Q: Which surface of the target does the binder cover? The target is a helix-turn-helix domain-containing protein from Actinomycetes, and the binder is a nanobody.

Target: MTTATARGPLTQDELLALPAAVDVETAGRAFGIGRTTAYALVRTDQFPCKVIRAGRTVRVVTEDMLRVLAITPGNGDGAGSSHPTPPAENSSHHQR

Starting nanobody: QVQLQESGGGLVQAGGSLRLSCAASGNIFIIFASGWYRQAPGKEREFVAGINVVGNINYADSVKGRFTISRDNAKNTVYLQMNSLKPEDTAVYYCAVRVLLRGPGGGVKDYWGQGTQVTVSS

The two are predicted to dock like this:
Amino acid sequence: MTTATARGPLTQDELLALPAAVDVETAGRAFGIGRTTAYALVRTDQFPCKVIRAGRTVRVVTEDMLRVLAITPGNGDGAGSSHPTPPAENSSHHQR
Amino acid sequence: QVQLQESGGGLVQAGGSLRLSCAASGNIFIIFASGWYRQAPGKEREFVAGINVVGNINYADSVKGRFTISRDNAKNTVYLQMNSLKPEDTAVYYCAVRVLLRGPGGGVKDYWGQGTQVTVSS
């Protein structure tokens, strides 16, 4: 069902207040994608974060959504960030 | 496949300014987050600045008030304006993006640039 069109994207405070699982349309608003695109991504198993399927009901896992958005509530050390280490700049490989 | 092109690094005197750019190209559907990291010799990589798709911006405390992150969504480009540079800002600066790739078998992936050297002389 179409949500009210007057609502814009979710703010960070609104994202942090979401329940542990949300519907596809709410998750779409969080990612800045339209309702039609969000449902299409769910249907093709391409949604950008974890979903839970129970019969015909699909719910989006809020914690994983926040991870994708790089939002880490209450994180004092950033331990949840899994960034690849960039290759070391090593001039020995390029010696002339 | 996603490619990141960093530019704008170089040598600058203390108190000077530089603007870094990072242009992303490839099979990108959505950029969820973009950021800058830096690594000085003998030190661990550290976060500098980030911006996500909803417009939330974060800075490391050491650069707040001096650095500004911004983006141009039409060009898939993220910028770091660095003002009031100090010798301790000397590092290799890396761009990173978190994207949703197009097509089946795609997904959310993180990509990193090769880095651009920033050297601040006293």
């Amino acid at each position: 069902m179409t949500t009210a069109t007057a609502r814009g994207p979710l703010t960070q405070d609104e994202l942090l207040a979401l329940p542990a699982a949300v519907d596809v349309e709410t998750a779409g608003r969080a990612f800045g994608i339209g309702r039609t695109t969000a449902y299409a991504l769910v249907r093709t198993d391409q949604f950008p974060c974890k979903v839970i399927r129970a019969g015909r009901t699909v719910r989006v896992v809020t914690e994983d959504m926040l991870r994708v958005l790089a939002i880490t509530p209450g994180n004092g050390d950033g331990a949840g960030s899994s960034h690849p280490t960039p290759p070391a700049e090593n001039s020995s490989h390029h010696q002339r | 496949q996603v490619q990141l092109q960093e530019s704008g690094g170089g040598l600058v005197q203390a108190g000077g300014s530089l603007r870094l750019s990072c242009a992303a190209s490839g099979n990108i559907f959505i950029i969820f987050a973009s950021g800058w990291y830096r690594q000085a010799p003998g030190k661990e990589r550290e976060f500098v600045a980030g911006i996500n798709v909803v417009g939330n911006i974060n800075y490391a405390d050491s650069v707040k008030g001096r650095f500004t992150i911004s983006r141009d969504n039409a060009k898939n480009t993220v910028y770091l304006q660095m003002n009031s540079l100090k010798p301790e800002d000397t590092a290799v600066y890396y761009c990173a993006v978190r994207v949703l790739l197009r097509g089946p078998g795609g997904g959310v992936k993180d990509y990193w640039g090769q880095g651009t050297q920033v050297t601040v002389s006293s």

A: It covers a largely nonpolar patch of helices and loops, including the target's Phe31, Leu41, Pro48, Val68 and Leu69, and a proline-rich stretch around Pro84. Numbering is sequential along each chain, not an antibody scheme. The structures and the direction of every binding change are computed, with no measurement to confirm them.

Q: The binder's Phe32, in CDR1, rests against the target's Phe31, Pro48 and Val68. True or false: the F32L mutant and the starting design are predicted to bind about equally.

A: True, so the starting design remains the running best. Leu32 keeps the contacts with target Phe31 and Val68, which suggests that this nonpolar patch does not require an aromatic ring.

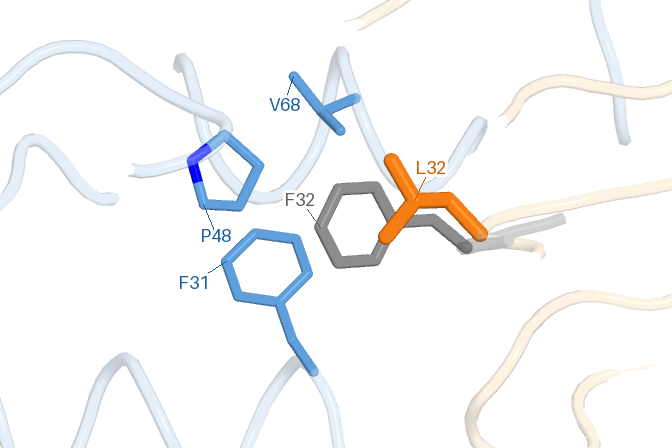
F32L, with the old side chain gray, the new one orange, and target Phe31, Pro48 and Val68 blue. Dashes in these pictures mark polar contacts in a single prediction; the text goes by what most predictions agree on, which may be fewer bonds.

Q: In CDR3, Leu100 touches the target's Pro48. How does L100V change predicted affinity?

A: It probably lowers it sharply. No reliable binding pose emerges. Valine is shorter and branches nearer the backbone, so it may reach less far or alter the loop.

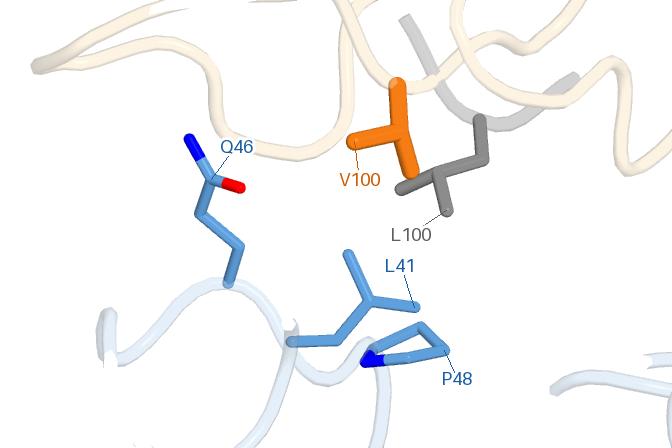
L100V beside target Leu41, Gln46 and Pro48.

Q: Val108, also in CDR3, sits against target Pro48 and Val68. Is V108W expected to outperform the running best?

A: No, it is predicted to bind far worse, and it cannot be placed with confidence. Tryptophan is plausibly too bulky for the space valine occupies.

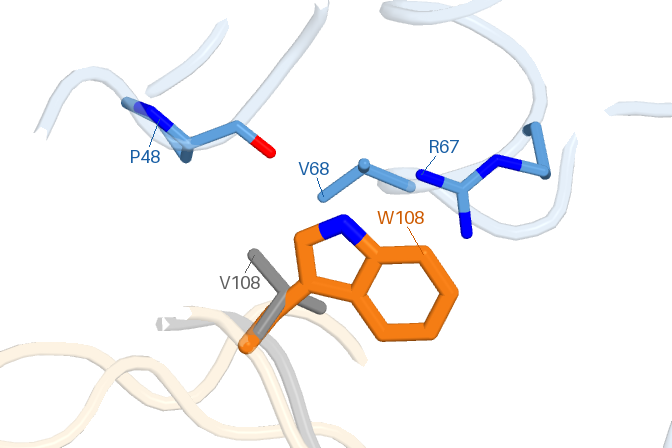
V108W laid onto the earlier design's pose, with target Pro48, Arg67 and Val68.

Q: CDR3's Arg98 touches target Val68 and hydrogen-bonds to the backbone of target Arg67, despite their like charges. Tell me whether R98H affects binding.

A: It seems to: predicted binding weakens greatly, with no dependable pose. Histidine probably lacks the reach to donate that hydrogen bond, which may matter more than any relief from repulsion.

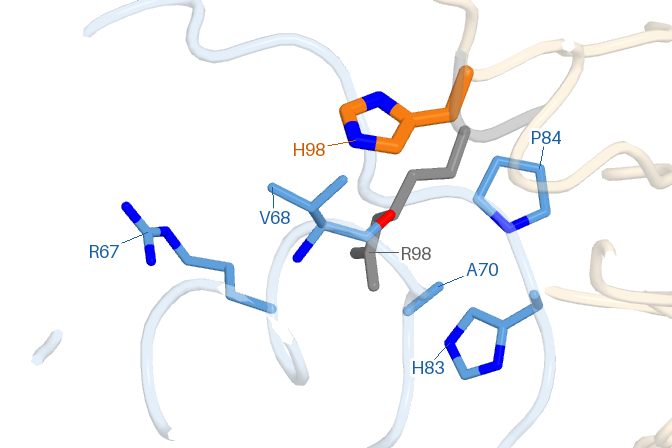
R98H with target Arg67, Val68 and His83.

Q: Ala33 in CDR1 only grazes target Leu69 and Ala70. Would you class predicted binding after A33Y as increased, decreased or unchanged?

A: Increased, and this mutant becomes the running best. Tyr33 lies against target Ala70 and Pro84, so its ring likely fills a gap between two parts of the site. The binder also gains hydrogen bonds to the target backbone, from Arg98 to Ser82 and His83 and from Asp110 to Thr85.

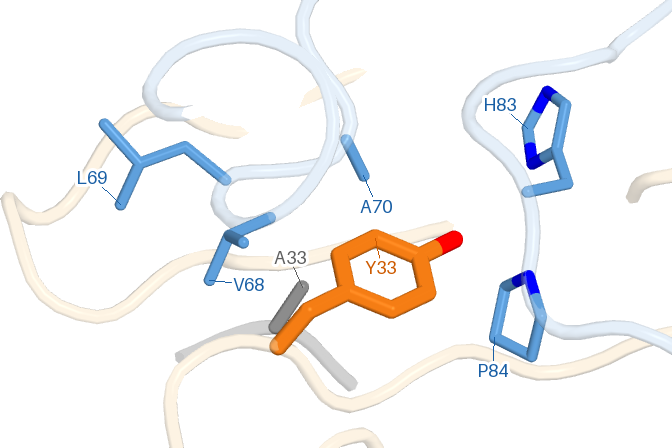
A33Y among target Leu69, Ala70, His83 and Pro84.

Q: F29P+Y33A replaces that tyrosine and CDR1's Phe29, which touches target Thr37. True or false: predicted binding stays about level.

A: False; it falls steeply, and no trustworthy pose remains. Alanine removes the bridging ring and proline may distort CDR1, but their shares of the loss cannot be separated.

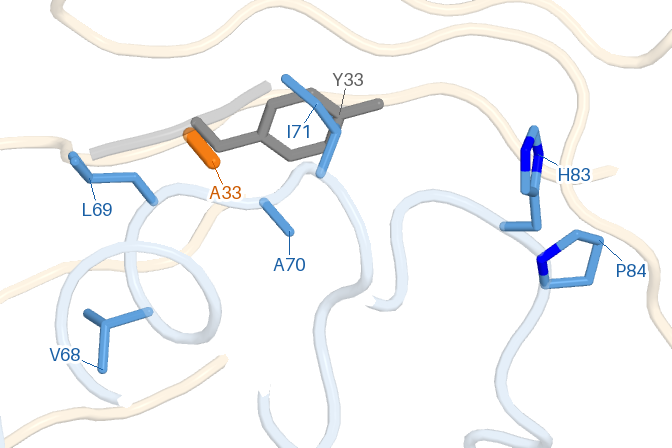
Y33A with target Leu69, Ala70 and Pro84.

Q: Asn52 in CDR2 hydrogen-bonds to the backbone of target Leu69. What does N52H do to modelled affinity?

A: It probably lowers it. His52 keeps the bond and touches target Ala70 and Ile71, but the binder shifts, and its Arg98 loses contacts with target Val68 and His83. The larger ring seems to fit only at a cost elsewhere.

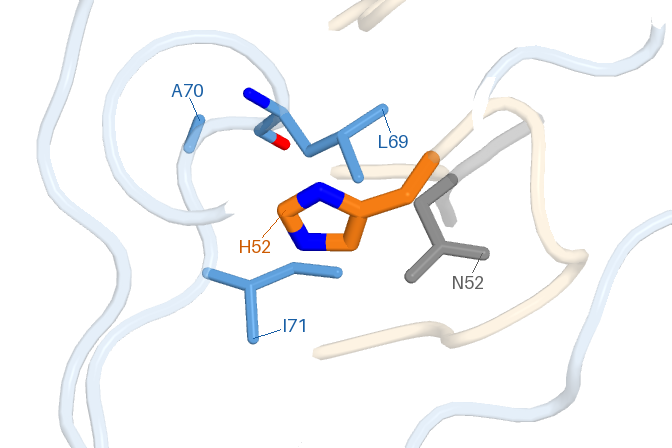
N52H beside target Leu69, Ala70 and Ile71.

Q: The binder's Phe32 covers target Phe31, Pro48 and Val68, while CDR3's Asp110 touches target Pro84 and bonds to the Thr85 backbone. Does F32R+D110T beat the running best?

A: No, its predicted binding is far weaker, and its placement is uncertain. Burying arginine's charge in a nonpolar patch is a likely penalty, though losing the aspartate could also contribute.

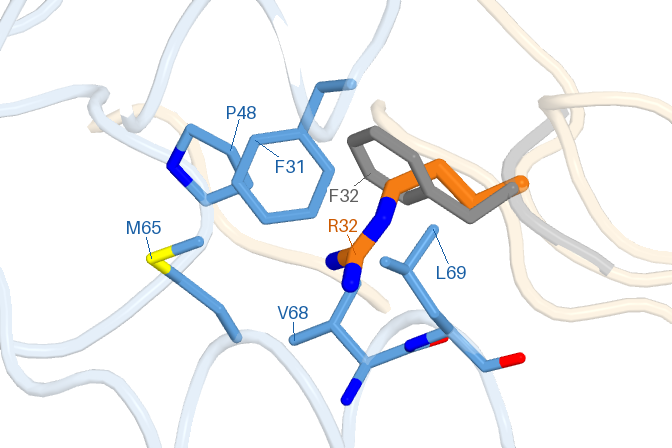
F32R laid onto the earlier design's pose, with target Phe31, Pro48 and Val68.

Q: With Tyr33 in place, the binder's Leu100 only brushes target Leu41, Gln46 and Pro48. Does L100V affect binding in this setting?

A: It appears to: predicted binding weakens. Val100 settles against target Pro48 and some contacts form elsewhere, while the binder's Asn56 loses its packing against target Gln12. These contacts do not clearly explain the loss, but leucine is favored in both settings.

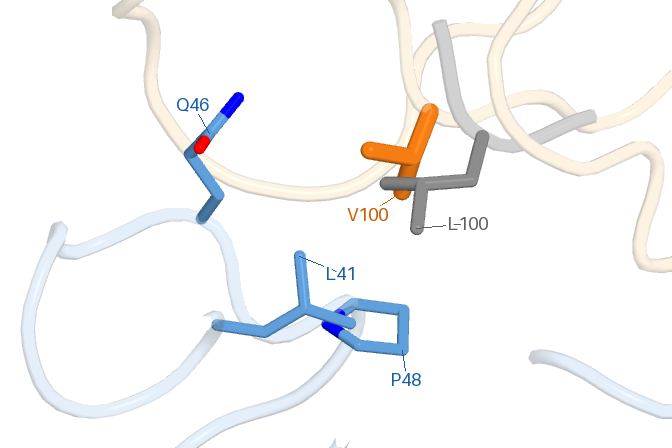
L100V with target Leu41, Gln46 and Pro48.

Q: Back at the binder's Asn52, with its bond to the target's Leu69 backbone, how would you classify the predicted effect of N52Y?

A: Binding is greatly decreased. Tyr52 touches target Ala70 but loses the hydrogen bond, and the binder's Arg98 loses its bond to target Ser82. Tyrosine is probably too long to put a polar group where asparagine does.

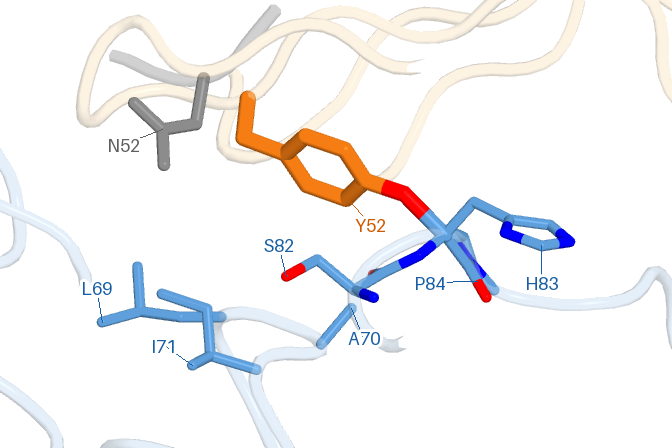
N52Y near target Leu69, Ala70 and Ile71.

Q: The binder's Tyr33 meets target Ala70 and Pro84, and CDR2's Asn56 touches and hydrogen-bonds to target Gln12. True or false: Y33F+N56Y is predicted to match the running best.

A: True, roughly, and neither change is kept. Phe33 contacts target Ala70, His83 and Pro84, while Tyr56 leans on Gln12 without the bond. The hydroxyl at position 33 may be dispensable, although the two changes could offset each other.

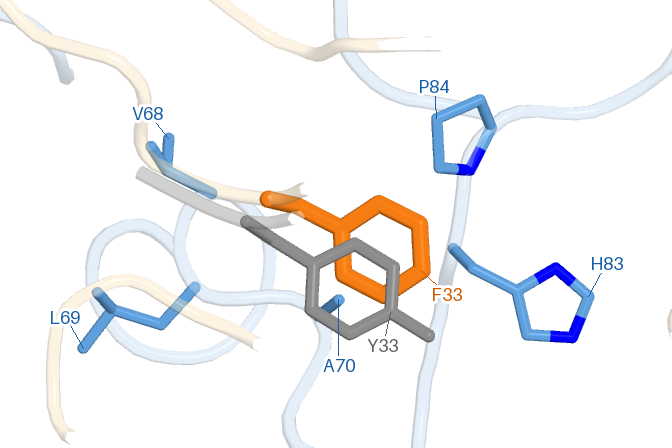
Y33F with target Ala70, His83 and Pro84.

Q: Ala96, at the start of CDR3, touches target Pro84. How does A96L alter predicted affinity?

A: It probably leaves it unchanged, so alanine stays. Leu96 meets the same proline, while the binder's framework Tyr37 trades contacts with target His83 for ones with Pro84. The added bulk seems only to rearrange the interface.

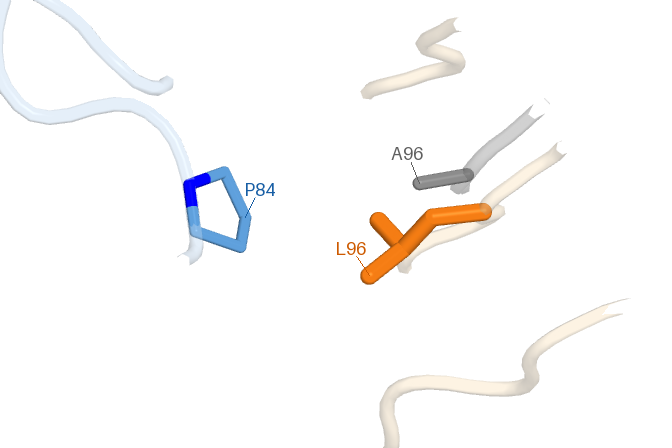
A96L beside target Pro84.

Q: N56I replaces the binder asparagine that touches and bonds to target Gln12. Is it fair to say this mutant outperforms the running best?

A: Yes, it is predicted to bind better and is carried forward. Ile56 packs against Gln12 without a hydrogen bond, and the binder's Asn52 and Leu100 gain packing against target Leu69 and Leu41, respectively. A compact nonpolar contact may be worth more here than a bond that competes with water.

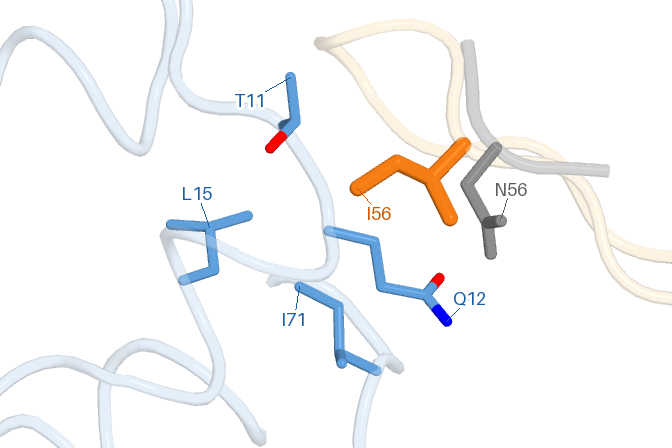
N56I among target Thr11, Gln12, Leu15 and Ile71.

Q: The binder's Arg98 now bonds to the backbone of target Arg67 and Ser82 and touches Val68, still near Arg67's positive charge. Tell me whether reversing its charge with R98D matters.

A: It seems to: modelled binding weakens severely. Asp98 hardly reaches target Val68, the pose moves, and the binder's Tyr33, Ala96 and Asp110 all leave target Pro84. Arginine's length and hydrogen-bond donors apparently count for more than matching charges.

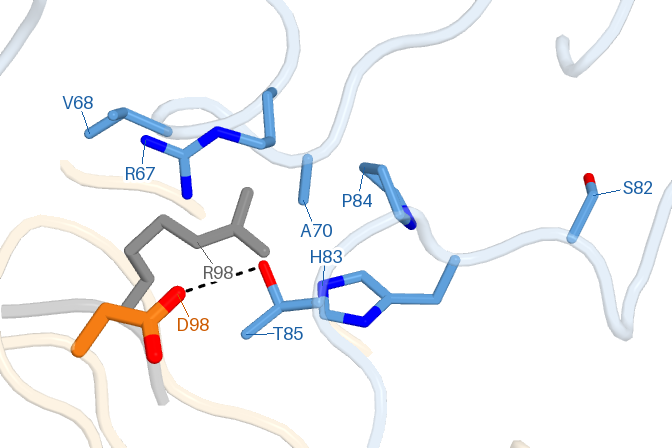
R98D with target Arg67, Val68, Ser82 and Pro84.

Q: The binder's Asp110 lies against target Pro84. Is predicted binding increased, decreased or unchanged by D110S?

A: Decreased, by a lot. The pose shifts, with Ser110 meeting target Pro86 and Pro87, and the binder's Ala96 and Trp112 lose Pro84. Aspartate may help hold this stretch of the target in register.

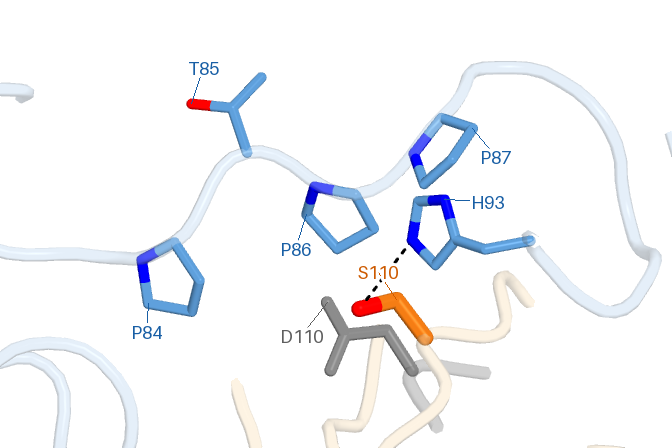
D110S along target Pro84, Thr85, Pro86 and Pro87.

Q: The binder's Phe32 contacts target Phe31, Pro48 and Val68, and CDR2's Val54 contacts target Pro9 and Phe31. True or false: F32L+V54G should bind about as well as the running best.

A: False; it is predicted to bind better, and both changes are kept. Leu32 retains the same partners, Gly54 merely skims target Pro9 and Ala30, and the binder's Phe29 loses target Thr37, so the contacts do not explain the gain. F32L was neutral earlier, hinting that glycine relaxes CDR2, but V54G is not tested alone.

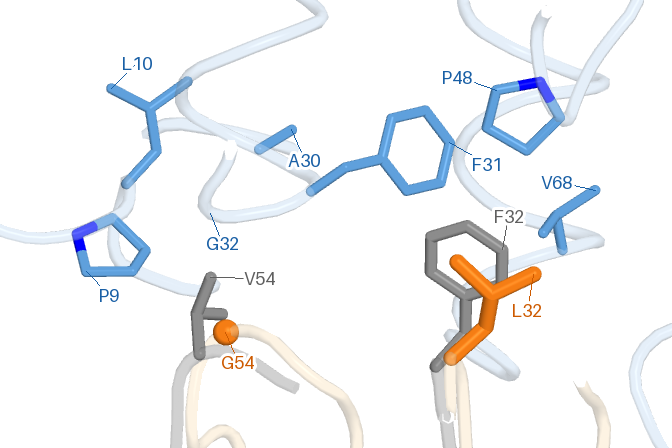
F32L+V54G with target Pro9, Ala30, Phe31, Pro48 and Val68.

Q: The binder's Tyr33 still spans target Ala70 and Pro84. How does Y33I change expected affinity?

A: It probably lowers it. Ile33 reaches both and target Leu69 too, but the binder moves, and its Leu32 loses target Pro48 and Val68. A flat ring seems to suit this gap better than a branched chain.

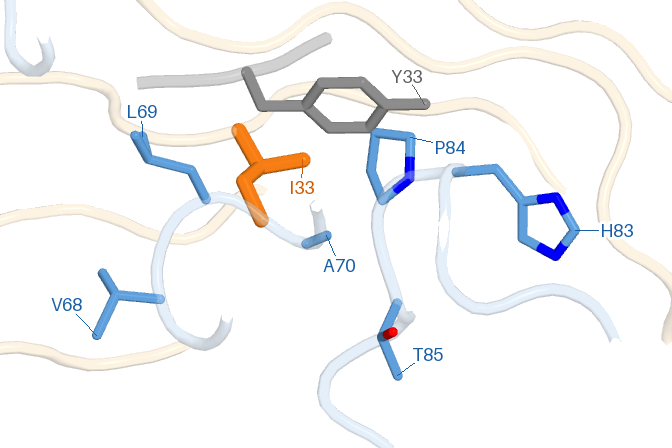
Y33I among target Leu69, Ala70 and Pro84.

Q: The binder's Asn52 touches and bonds to target Leu69, and its Val108 touches target Pro48. Does N52A+V108I improve on the running best?

A: No, it is predicted to bind far worse. Ala52 touches Leu69 without the bond, Ile108 meets target Pro48 and Val68, and the binder's Leu100 loses target Leu41. The missing hydrogen bond is a plausible cause, but neither change is isolated.

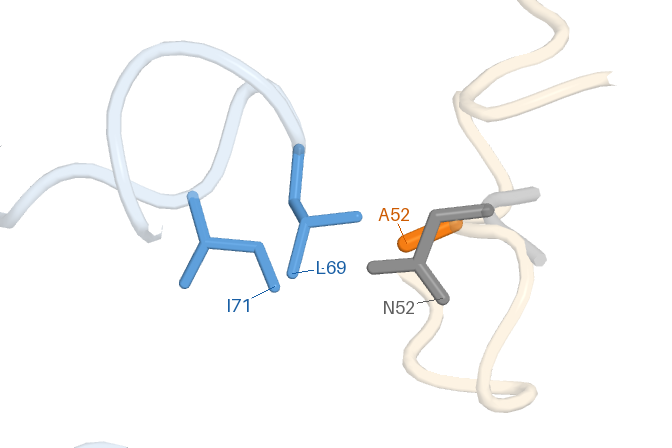
N52A beside target Leu69 and Ile71.

Q: Gly103 in CDR3 hydrogen-bonds through its backbone to target Gln46. Does G103L affect predicted binding?

A: It doesn't appear to, so glycine stays. Leu103 rests against Gln46 instead of bonding to it, and the binder's Phe29 regains target Thr37. The new packing may balance the lost bond.

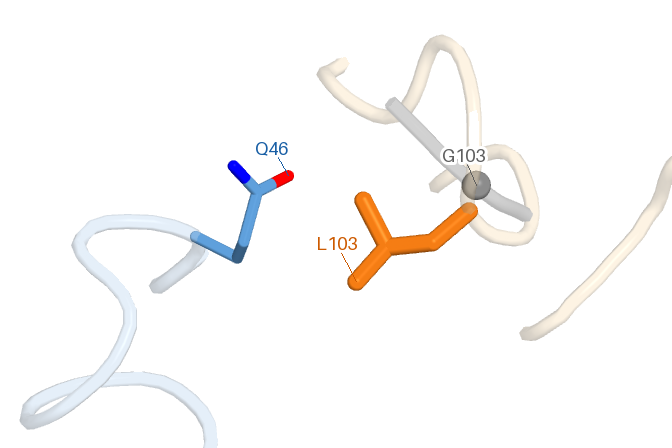
G103L beside target Gln46.

Q: Which design comes out best overall?

A: The one carrying F32L+A33Y+V54G+N56I. It is predicted to bind far better than the start, and its interface is modelled with confidence.

Its sequence: QVQLQESGGGLVQAGGSLRLSCAASGNIFIILYSGWYRQAPGKEREFVAGINVGGIINYADSVKGRFTISRDNAKNTVYLQMNSLKPEDTAVYYCAVRVLLRGPGGGVKDYWGQGTQVTVSS

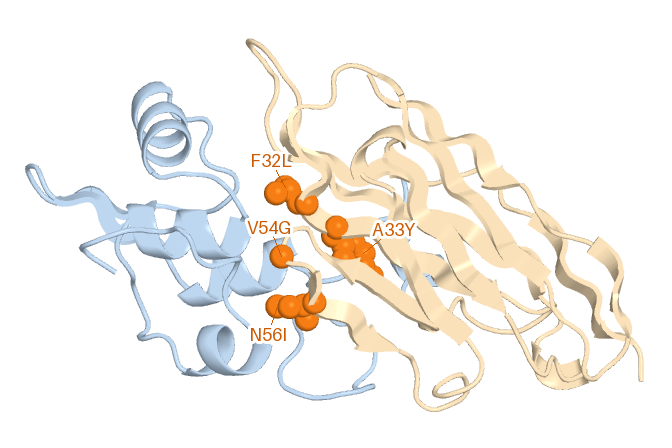
The whole final complex, with the target pale blue, the binder pale orange, and side chains that differ from the start as orange spheres.

Q: What does this target want from a binder?

A: The predictions favor nonpolar packing combined with hydrogen bonds to the target's backbone. For packing, they favor leucine or phenylalanine at binder position 32 against target Phe31, Pro48 and Val68, an aromatic ring at 33 between target Ala70 and Pro84, and isoleucine at 56 against target Gln12. The binder's Leu100 and Val108 cover target Leu41 and Pro48, and its Gly54 is favored alongside Leu32.

The backbone bonds come from the binder's compact Asn52, which meets target Leu69, and its long Arg98, which reaches target Arg67, Val68, Ser82 and His83. Its Asp110 and framework Tyr37, Phe47 and Trp112 hold the target's stretch from His83 to Pro87.

On the binder, the predictions argue against rings at 52, histidine or aspartate at 98, isoleucine at 33, valine at 100, tryptophan at 108 and serine at 110. Proline at 29 and arginine at 32 are also suspect, though each appears only with another change.